# Mutations in an antibody Fv against GrpE

The target was the GrpE protein from Actinomycetes, possibly a single domain of it.

Target sequence: MASDTGVETIAGELLDQALAERRALVQLCLYALDRARSSGVVERLEEGLAGIGVTALRPDGERFDPSRHEAGGTVPTEDPSLDGVVAETEVVGFADRGRTLRAPVVTVYTAR

Starting Fv, numbered sequentially along its heavy (H:) and light (L:) chains: VH: QVQLVQSGAEVKKPGASVKVSCKASGYIFDNYVMHWVRQAPGQGLEWMGRIVPARGITKYAPRLQDRVTMTRDTSTSTVYMELSSLRSEDTAVYYCARLWPSKPVYWGQGTTVTVSS VL: DVVMTQSPLSLPVTLGQPASISCKSSQSSGSIIWVLLLNWFQQRPGQSPRRLIYEASKRDSGVPDRFSGSGSGTDFTLKISRVEAEDVGVYYCMQMAERPYTFGQGTRLEIK

Structure prediction before any mutation:
Amino acid sequence: MASDTGVETIAGELLDQALAERRALVQLCLYALDRARSSGVVERLEEGLAGIGVTALRPDGERFDPSRHEAGGTVPTEDPSLDGVVAETEVVGFADRGRTLRAPVVTVYTAR
Amino acid sequence: QVQLVQSGAEVKKPGASVKVSCKASGYIFDNYVMHWVRQAPGQGLEWMGRIVPARGITKYAPRLQDRVTMTRDTSTSTVYMELSSLRSEDTAVYYCARLWPSKPVYWGQGTTVTVSS
Amino acid sequence: DVVMTQSPLSLPVTLGQPASISCKSSQSSGSIIWVLLLNWFQQRPGQSPRRLIYEASKRDSGVPDRFSGSGSGTDFTLKISRVEAEDVGVYYCMQMAERPYTFGQGTRLEIK
Repeated sequence: MASDTGVETIAGELLDQALAERRALVQLCLYALDRARSSGVVERLEEGLAGIGVTALRPDGERFDPSRHEAGGTVPTEDPSLDGVVAETEVVGFADRGRTLRAPVVTVYTAR
Repeated sequence: QVQLVQSGAEVKKPGASVKVSCKASGYIFDNYVMHWVRQAPGQGLEWMGRIVPARGITKYAPRLQDRVTMTRDTSTSTVYMELSSLRSEDTAVYYCARLWPSKPVYWGQGTTVTVSS
Repeated sequence: DVVMTQSPLSLPVTLGQPASISCKSSQSSGSIIWVLLLNWFQQRPGQSPRRLIYEASKRDSGVPDRFSGSGSGTDFTLKISRVEAEDVGVYYCMQMAERPYTFGQGTRLEIK
């Protein structure tokens, strides 16, 4: 019992540290992605992140959802069917296996 | 655990500039938009603008656009608001705020800026 | 600029009684974004503002259930079902749908 408990505790601590390090590396990748001057670098970083379950959020054409998107602005439209639809992603967001790390900053259509 | 700590009170003369800082801690600085809001004595709240720290992208209230500049320093997790050509009506408490429609909201403690001759 | 008009501006209330604050937008659009990006804030004496309600009707974390928000179109309401001594302060509605984002003038709630 004591030896099993001790092994379980050490394994749990190592897992917690590994997960913390993964989160830090993901944030470093996002930092680099935001500042990259080459589209090839951006594409490569996004591809690598996707490979570990960290996906880009570009909700262009989706309905604006304030729980998942940051409103960065609005743009008028004469098409009522576009009311509340994301017109453009200003800053790309990211999710880690369904959990939002960073919401995209979007411009939203507003019907006149 | 999230904290927004602002620089101290300032007294300025008309025509001068002021630069207020707001240091963020307890969250990933680049991941959240930062807003600036001010409140003149005995008055309501006025939105001044916002900055997206990841890209340094800013939007300002049109009334202030010619006089306000917002910047950030990712290495210190700090945003700055600079207001130039100060007037007596710029006397106010200046707040930084992490405002989000559907996520927790946090405000700095406020920075009193007094503009007097 | 969109003007948010609150009424009343001064609201004396007896402890334990209900309170109701109106916020009306000068914007005439029927866009859903006015509901999605309508907030209510409380500012207690000497403190920074605190959000109570987002998306016109959703309570923020830690906000007592005696606070409720409602509204659509241009008309929004904050209600306190039973006013307590700690509710003294100034209440602001805020729209984040159209830049510049604007607050109502504030409603000062005080105990009779």

Nothing was measured at the bench, so every structure and every effect on binding is a prediction.

## Trial 1: L to D at position L:37

Built from the starting design, the variant with L to D at position L:37 was predicted to be a far weaker binder. This framework leucine had rested against target F64 and A71, whereas aspartate reached only F64. Burying a carboxylate in such a nonpolar spot probably carried a heavy desolvation cost. The start remained the running best.

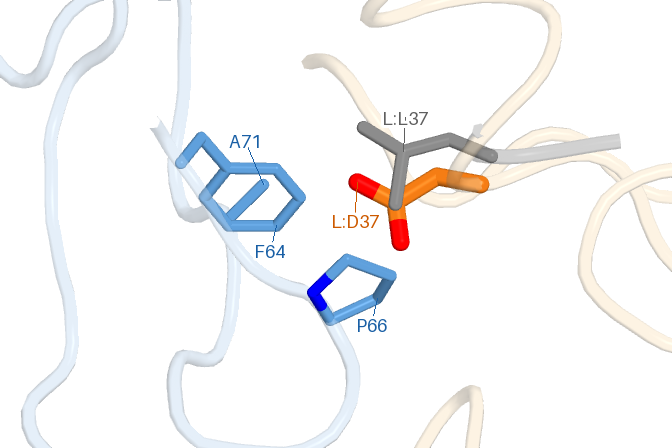
L to D at position L:37, with the old side chain in gray, the new one in orange, and target F64, P66 and A71 in blue. The close-ups each come from a single predicted structure, whose polar contacts are dashed; the description keeps to bonds found in a majority of the models.

## Trial 2: F to L at position H:29

In CDR-H1, F to L at position H:29 was predicted to favor binding, and the variant became the running best. Neither side chain made a lasting contact with the target, so the contacts did not explain the gain. An indirect effect on how the loop sat was possible.

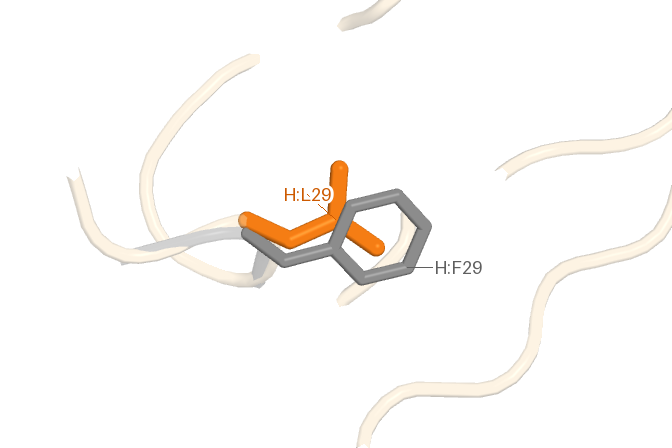
F to L at position H:29, with no target residue near enough to show.

## Trial 3: R to Y at position H:55

R to Y at position H:55 gave what was computed to be a worse binder, and it was dropped. Both side chains lay against target D34 and V91, but the CDR-H2 arginine hydrogen-bonded to the backbone of D34, while tyrosine bonded to its side chain. Losing a positive charge beside that aspartate may have been the real cost.

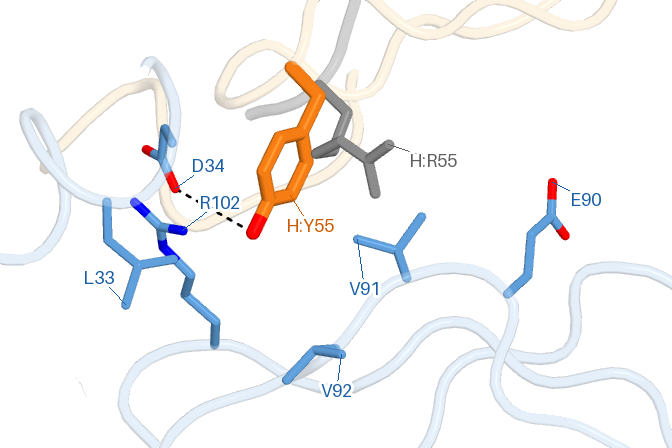
R to Y at position H:55, with target residues including D34, E90 and V91.

## Trial 4: A to Y at position H:54

With A to Y at position H:54, the target was expected to be held more weakly, so alanine stayed. Tyrosine kept the contact with target D34 and reached V91 and R102, but the hydrogen bond from its own backbone to R35 disappeared. H:N31 and H:R55 also lost their bonds to the target backbone, although H:N31 found R102. The ring seemed to gain surface by displacing its neighbours.

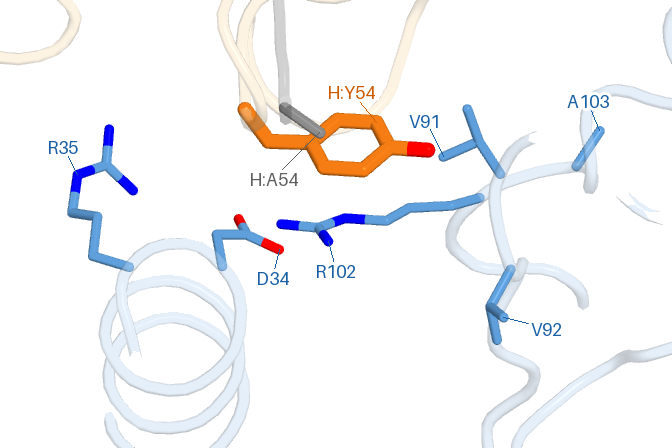
A to Y at position H:54, with target residues including D34, R35, V91 and R102.

## Trial 5: L to V at position H:99

For L to V at position H:99, predicted affinity was similar to that of the running best, which kept its leucine. Either residue at this CDR-H3 site only grazed target E70. Elsewhere, H:W100 lost a hydrogen bond to the backbone of target P66 and L:I33 came off F64, with no evident penalty.

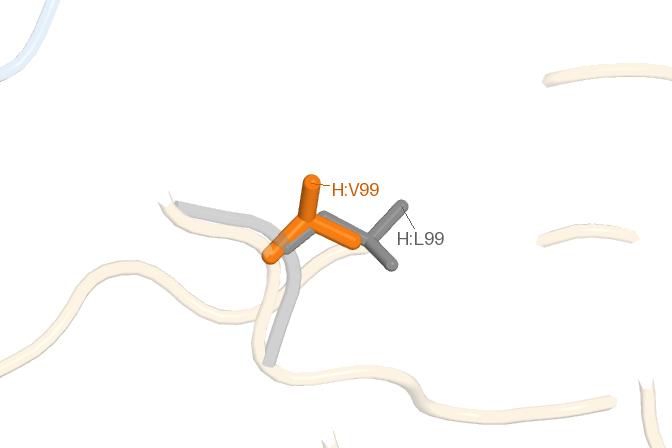
L to V at position H:99, with no target residue close enough to be drawn.

## Trial 6: S to A at position H:102

In modelled binding, S to A at position H:102 was neither a gain nor a loss, and it was not kept. Serine had leaned on target S67, and alanine touched both P66 and S67, with some contacts shifting elsewhere. The hydroxyl appeared dispensable in this version of the loop.

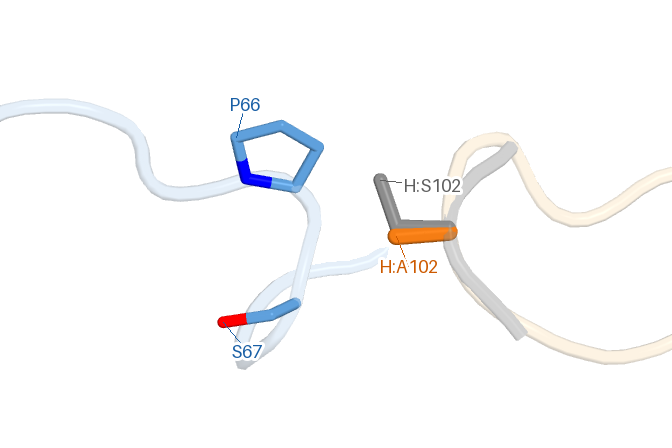
S to A at position H:102, beside target P66 and S67.

## Trial 7: I to H at position H:28

Made from the running best, the variant with I to H at position H:28 was predicted to bind neither more strongly nor more weakly. Histidine preserved the packing against target Q27 and added a hydrogen bond to it. That bond may simply have replaced one to water. Isoleucine stayed.

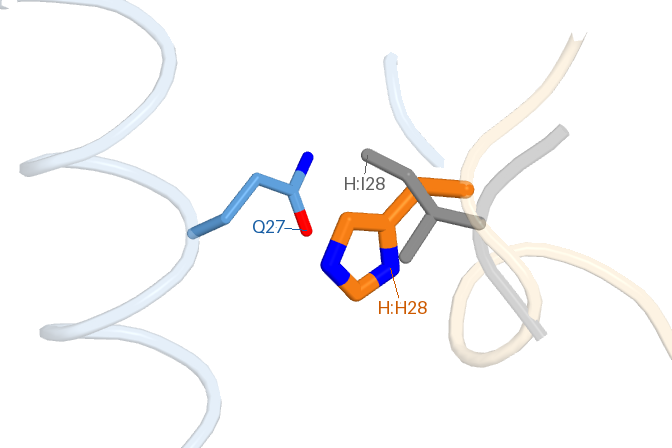
I to H at position H:28, beside target Q27.

## Trial 8: Y to Q at position L:101

In CDR-L3, Y to Q at position L:101 had a neutral influence on predicted binding and was set aside. Tyrosine had only skimmed target A71, G72 and G73, and glutamine made no persistent contact. The backbone of G72 exchanged its hydrogen bond with L:R99 for one with H:R50, plausibly an even trade.

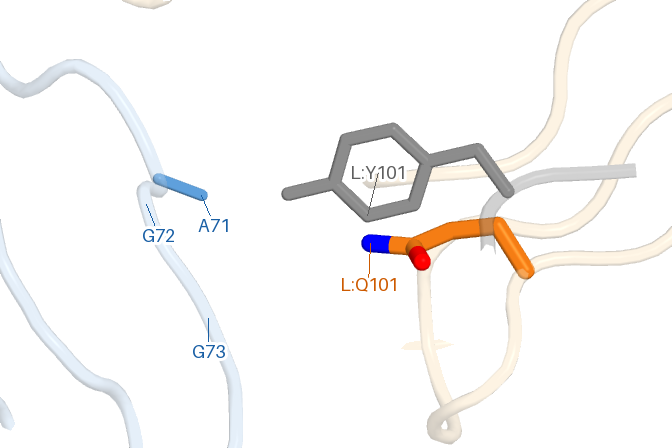
Y to Q at position L:101, near target A71, G72 and G73.

## Trial 9: I to M at position H:57

I to M at position H:57 was computed to be a neutral mutation and was not carried forward. Methionine settled against target V91, which isoleucine had scarcely reached. Any benefit from the closer fit may have been spent on ordering a more flexible side chain.

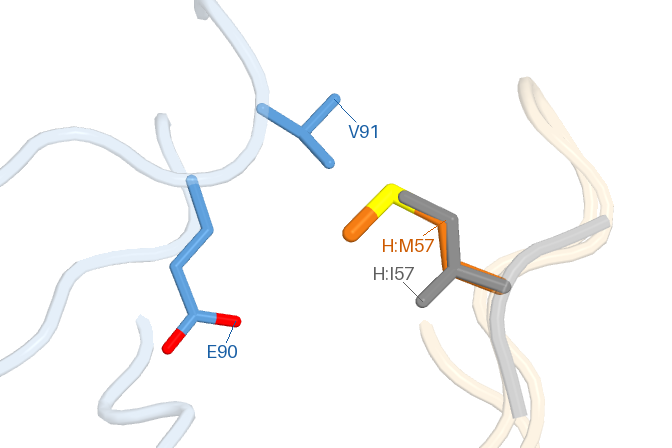
I to M at position H:57, near target E90 and V91.

## Trial 10: P to T at position H:101

With P to T at position H:101, the target was expected to be held more tightly, and the mutation joined H:L29 in the running best. Threonine sat against target P66, which proline had only brushed. H:W100 gave up its bond to the P66 backbone and gained contact with E70, while H:R50 bonded to the backbone of G72. Replacing proline frees the main chain and restores an amide hydrogen, which probably let CDR-H3 fit this target loop better.

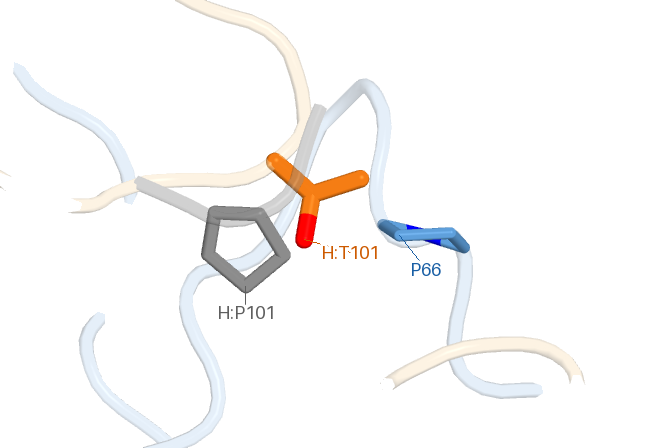
P to T at position H:101, beside target P66.

## Trial 11: A to D at position H:54

For A to D at position H:54, predicted affinity was lower than for the running best, and alanine was retained. Aspartate touched target V91 but put a negative charge near D34. Target R35 lost both its hydrogen bond to the H:54 backbone and its salt bridge with H:D30. Since tyrosine had broken the same backbone bond, the site probably needed a small residue, with repulsion an added problem here.

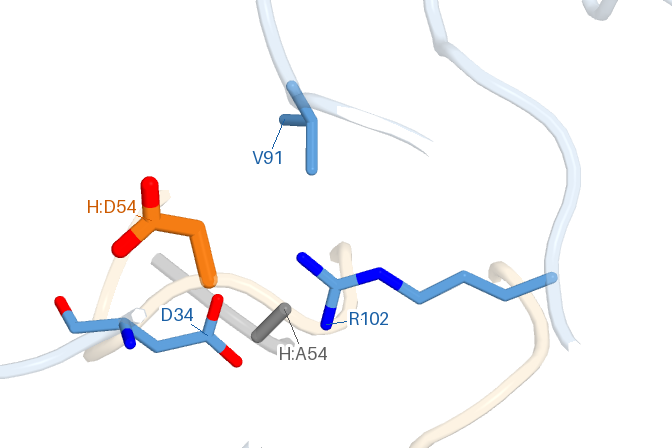
A to D at position H:54, near target D34, V91 and R102.

## Trial 12: Y to G at position L:101

In computed binding, Y to G at position L:101 was no step forward or back, so tyrosine stayed. Its faint contact with target A71 to G73 vanished, and H:R55 and L:S29 lost bonds to the target backbone, while H:T101 gained one to E70. As with glutamine, the result suggested that the ring contributed little.

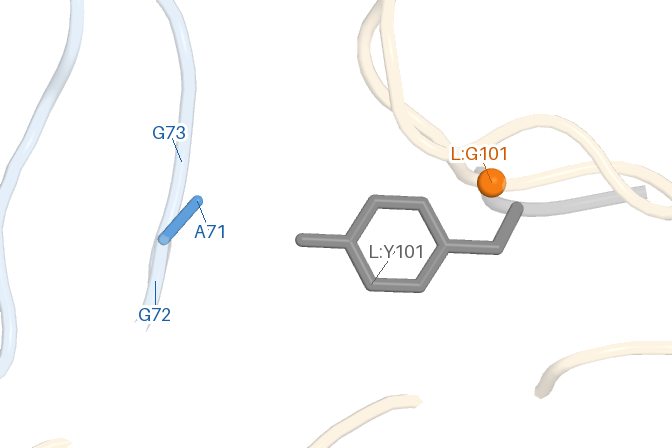
Y to G at position L:101, near target A71, G72 and G73.

## Trial 13: W to T at position H:100

The variant with W to T at position H:100 was predicted to be the stronger binder and replaced the running best. Tryptophan had covered target H69, E70 and A103, whereas threonine hardly reached E70. However, H:K103 now hydrogen-bonded to the backbone of target S67, and L:Y101 to that of G72. The bulky indole may have been keeping these polar groups from their partners.

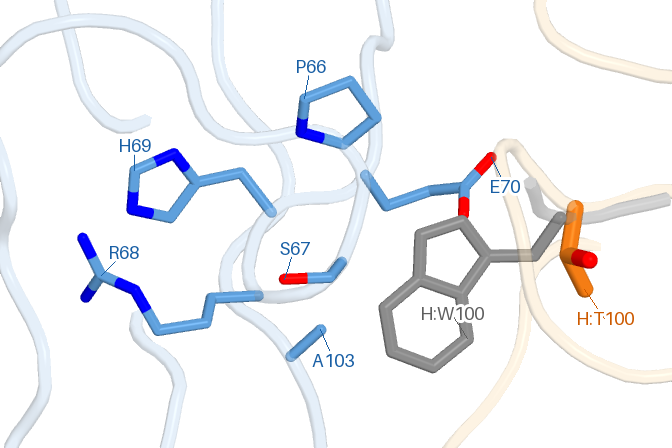
W to T at position H:100, with target residues including S67, H69, E70 and A103.

## Trial 14: I to P at position L:32

In CDR-L1, I to P at position L:32 had no clear influence on predicted binding and was not adopted. Proline, having no amide hydrogen, lost isoleucine's backbone bond to target D83, and L:I33 slipped off G84. A new main-chain hydrogen bond between L:A97 and target T74 may have compensated.

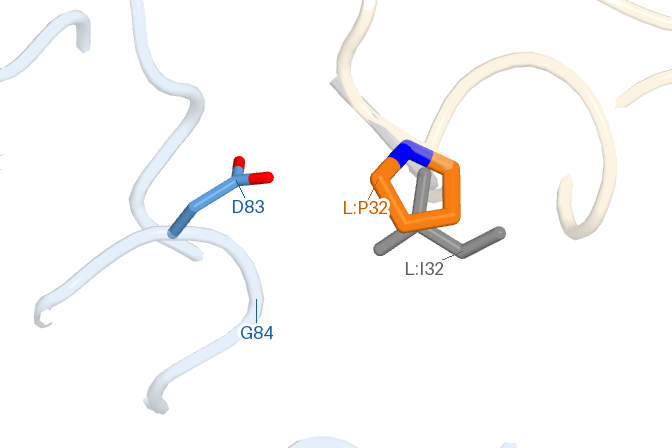
I to P at position L:32, beside target D83 and G84.

## Trial 15: I to K at position H:57

I to K at position H:57 was modelled as a neutral mutation, leaving the running best unchanged. Isoleucine by now lay against target E90. Lysine hydrogen-bonded to the backbone of that residue without forming a salt bridge to its carboxylate. Together with methionine, this pointed to a tolerant position.

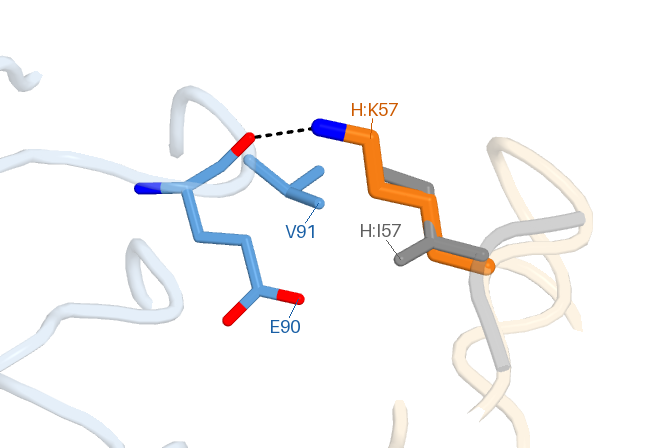
I to K at position H:57, near target E90 and V91.

## Trial 16: I to V at position H:28

With I to V at position H:28, the target was expected to be held about as tightly, and isoleucine was kept. Valine still met target Q27 despite being a carbon shorter. As histidine had also served, this contact seemed undemanding about shape and polarity.

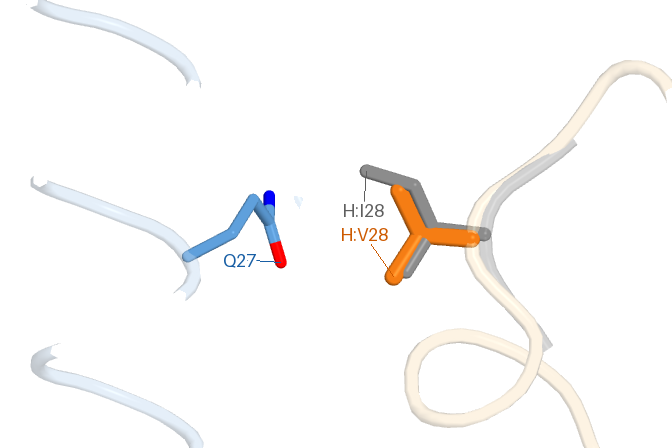
I to V at position H:28, beside target Q27.

## Trial 17: K to E at position H:103

For K to E at position H:103, predicted affinity was close to that of the running best, and lysine stayed. Glutamate lost the bond to the backbone of target S67, and H:N31 lost its bond to the backbone of target L101. The contacts did not explain why this cost so little, but the lysine's bond alone was unlikely to account for the gain in trial 13.

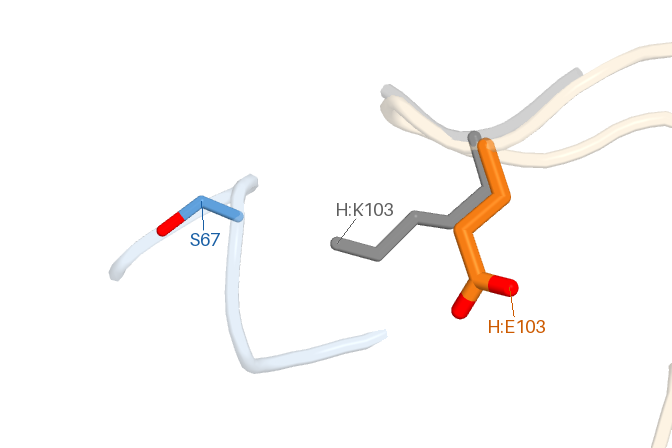
K to E at position H:103, near target S67.

## The final design

The best design combined F to L at position H:29, P to T at position H:101 and W to T at position H:100. It was predicted to bind far better than the start, and its interface was modelled with confidence.

Final sequence: VH: QVQLVQSGAEVKKPGASVKVSCKASGYILDNYVMHWVRQAPGQGLEWMGRIVPARGITKYAPRLQDRVTMTRDTSTSTVYMELSSLRSEDTAVYYCARLTTSKPVYWGQGTTVTVSS VL: DVVMTQSPLSLPVTLGQPASISCKSSQSSGSIIWVLLLNWFQQRPGQSPRRLIYEASKRDSGVPDRFSGSGSGTDFTLKISRVEAEDVGVYYCMQMAERPYTFGQGTRLEIK

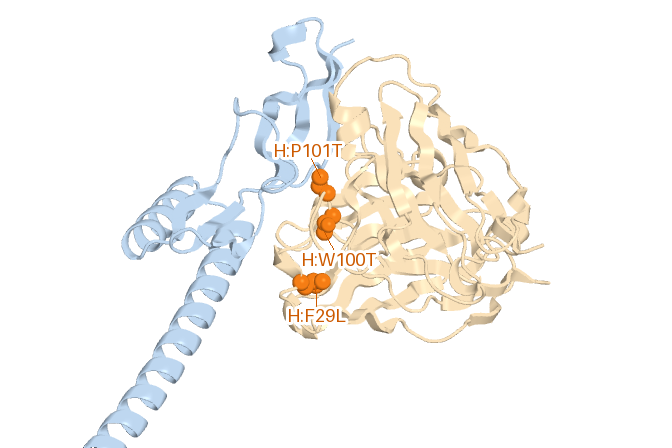
The final complex, with the target in pale blue, the binder in pale orange and the side chains that differ from the start as orange spheres.

## What this target wants from a binder

The predictions favored a nonpolar side chain at L:37, which with L:L36 covered target F64, P66 and A71. Beside target D34 and R35, they favored a small residue at H:54 and arginine over tyrosine at H:55. In CDR-H3 they preferred compact, polar threonines at H:100 and H:101, the latter finally resting on target P66 and hydrogen-bonding to E70 and the A71 backbone. Leucine was preferred to phenylalanine at H:29, presumably indirectly. Salt bridges from H:D30 to target R35 and from H:R50 to E90 also supported the modelled interface, as did L:I33 against V108 and T110, though these positions were never varied.

The substitutions tried at H:28, H:57, H:99, H:102, H:103, L:32 and L:101 made little difference. The predictions argued against an acid at L:37, bulk or negative charge at H:54, and a return to tryptophan at H:100, however much target surface it covered.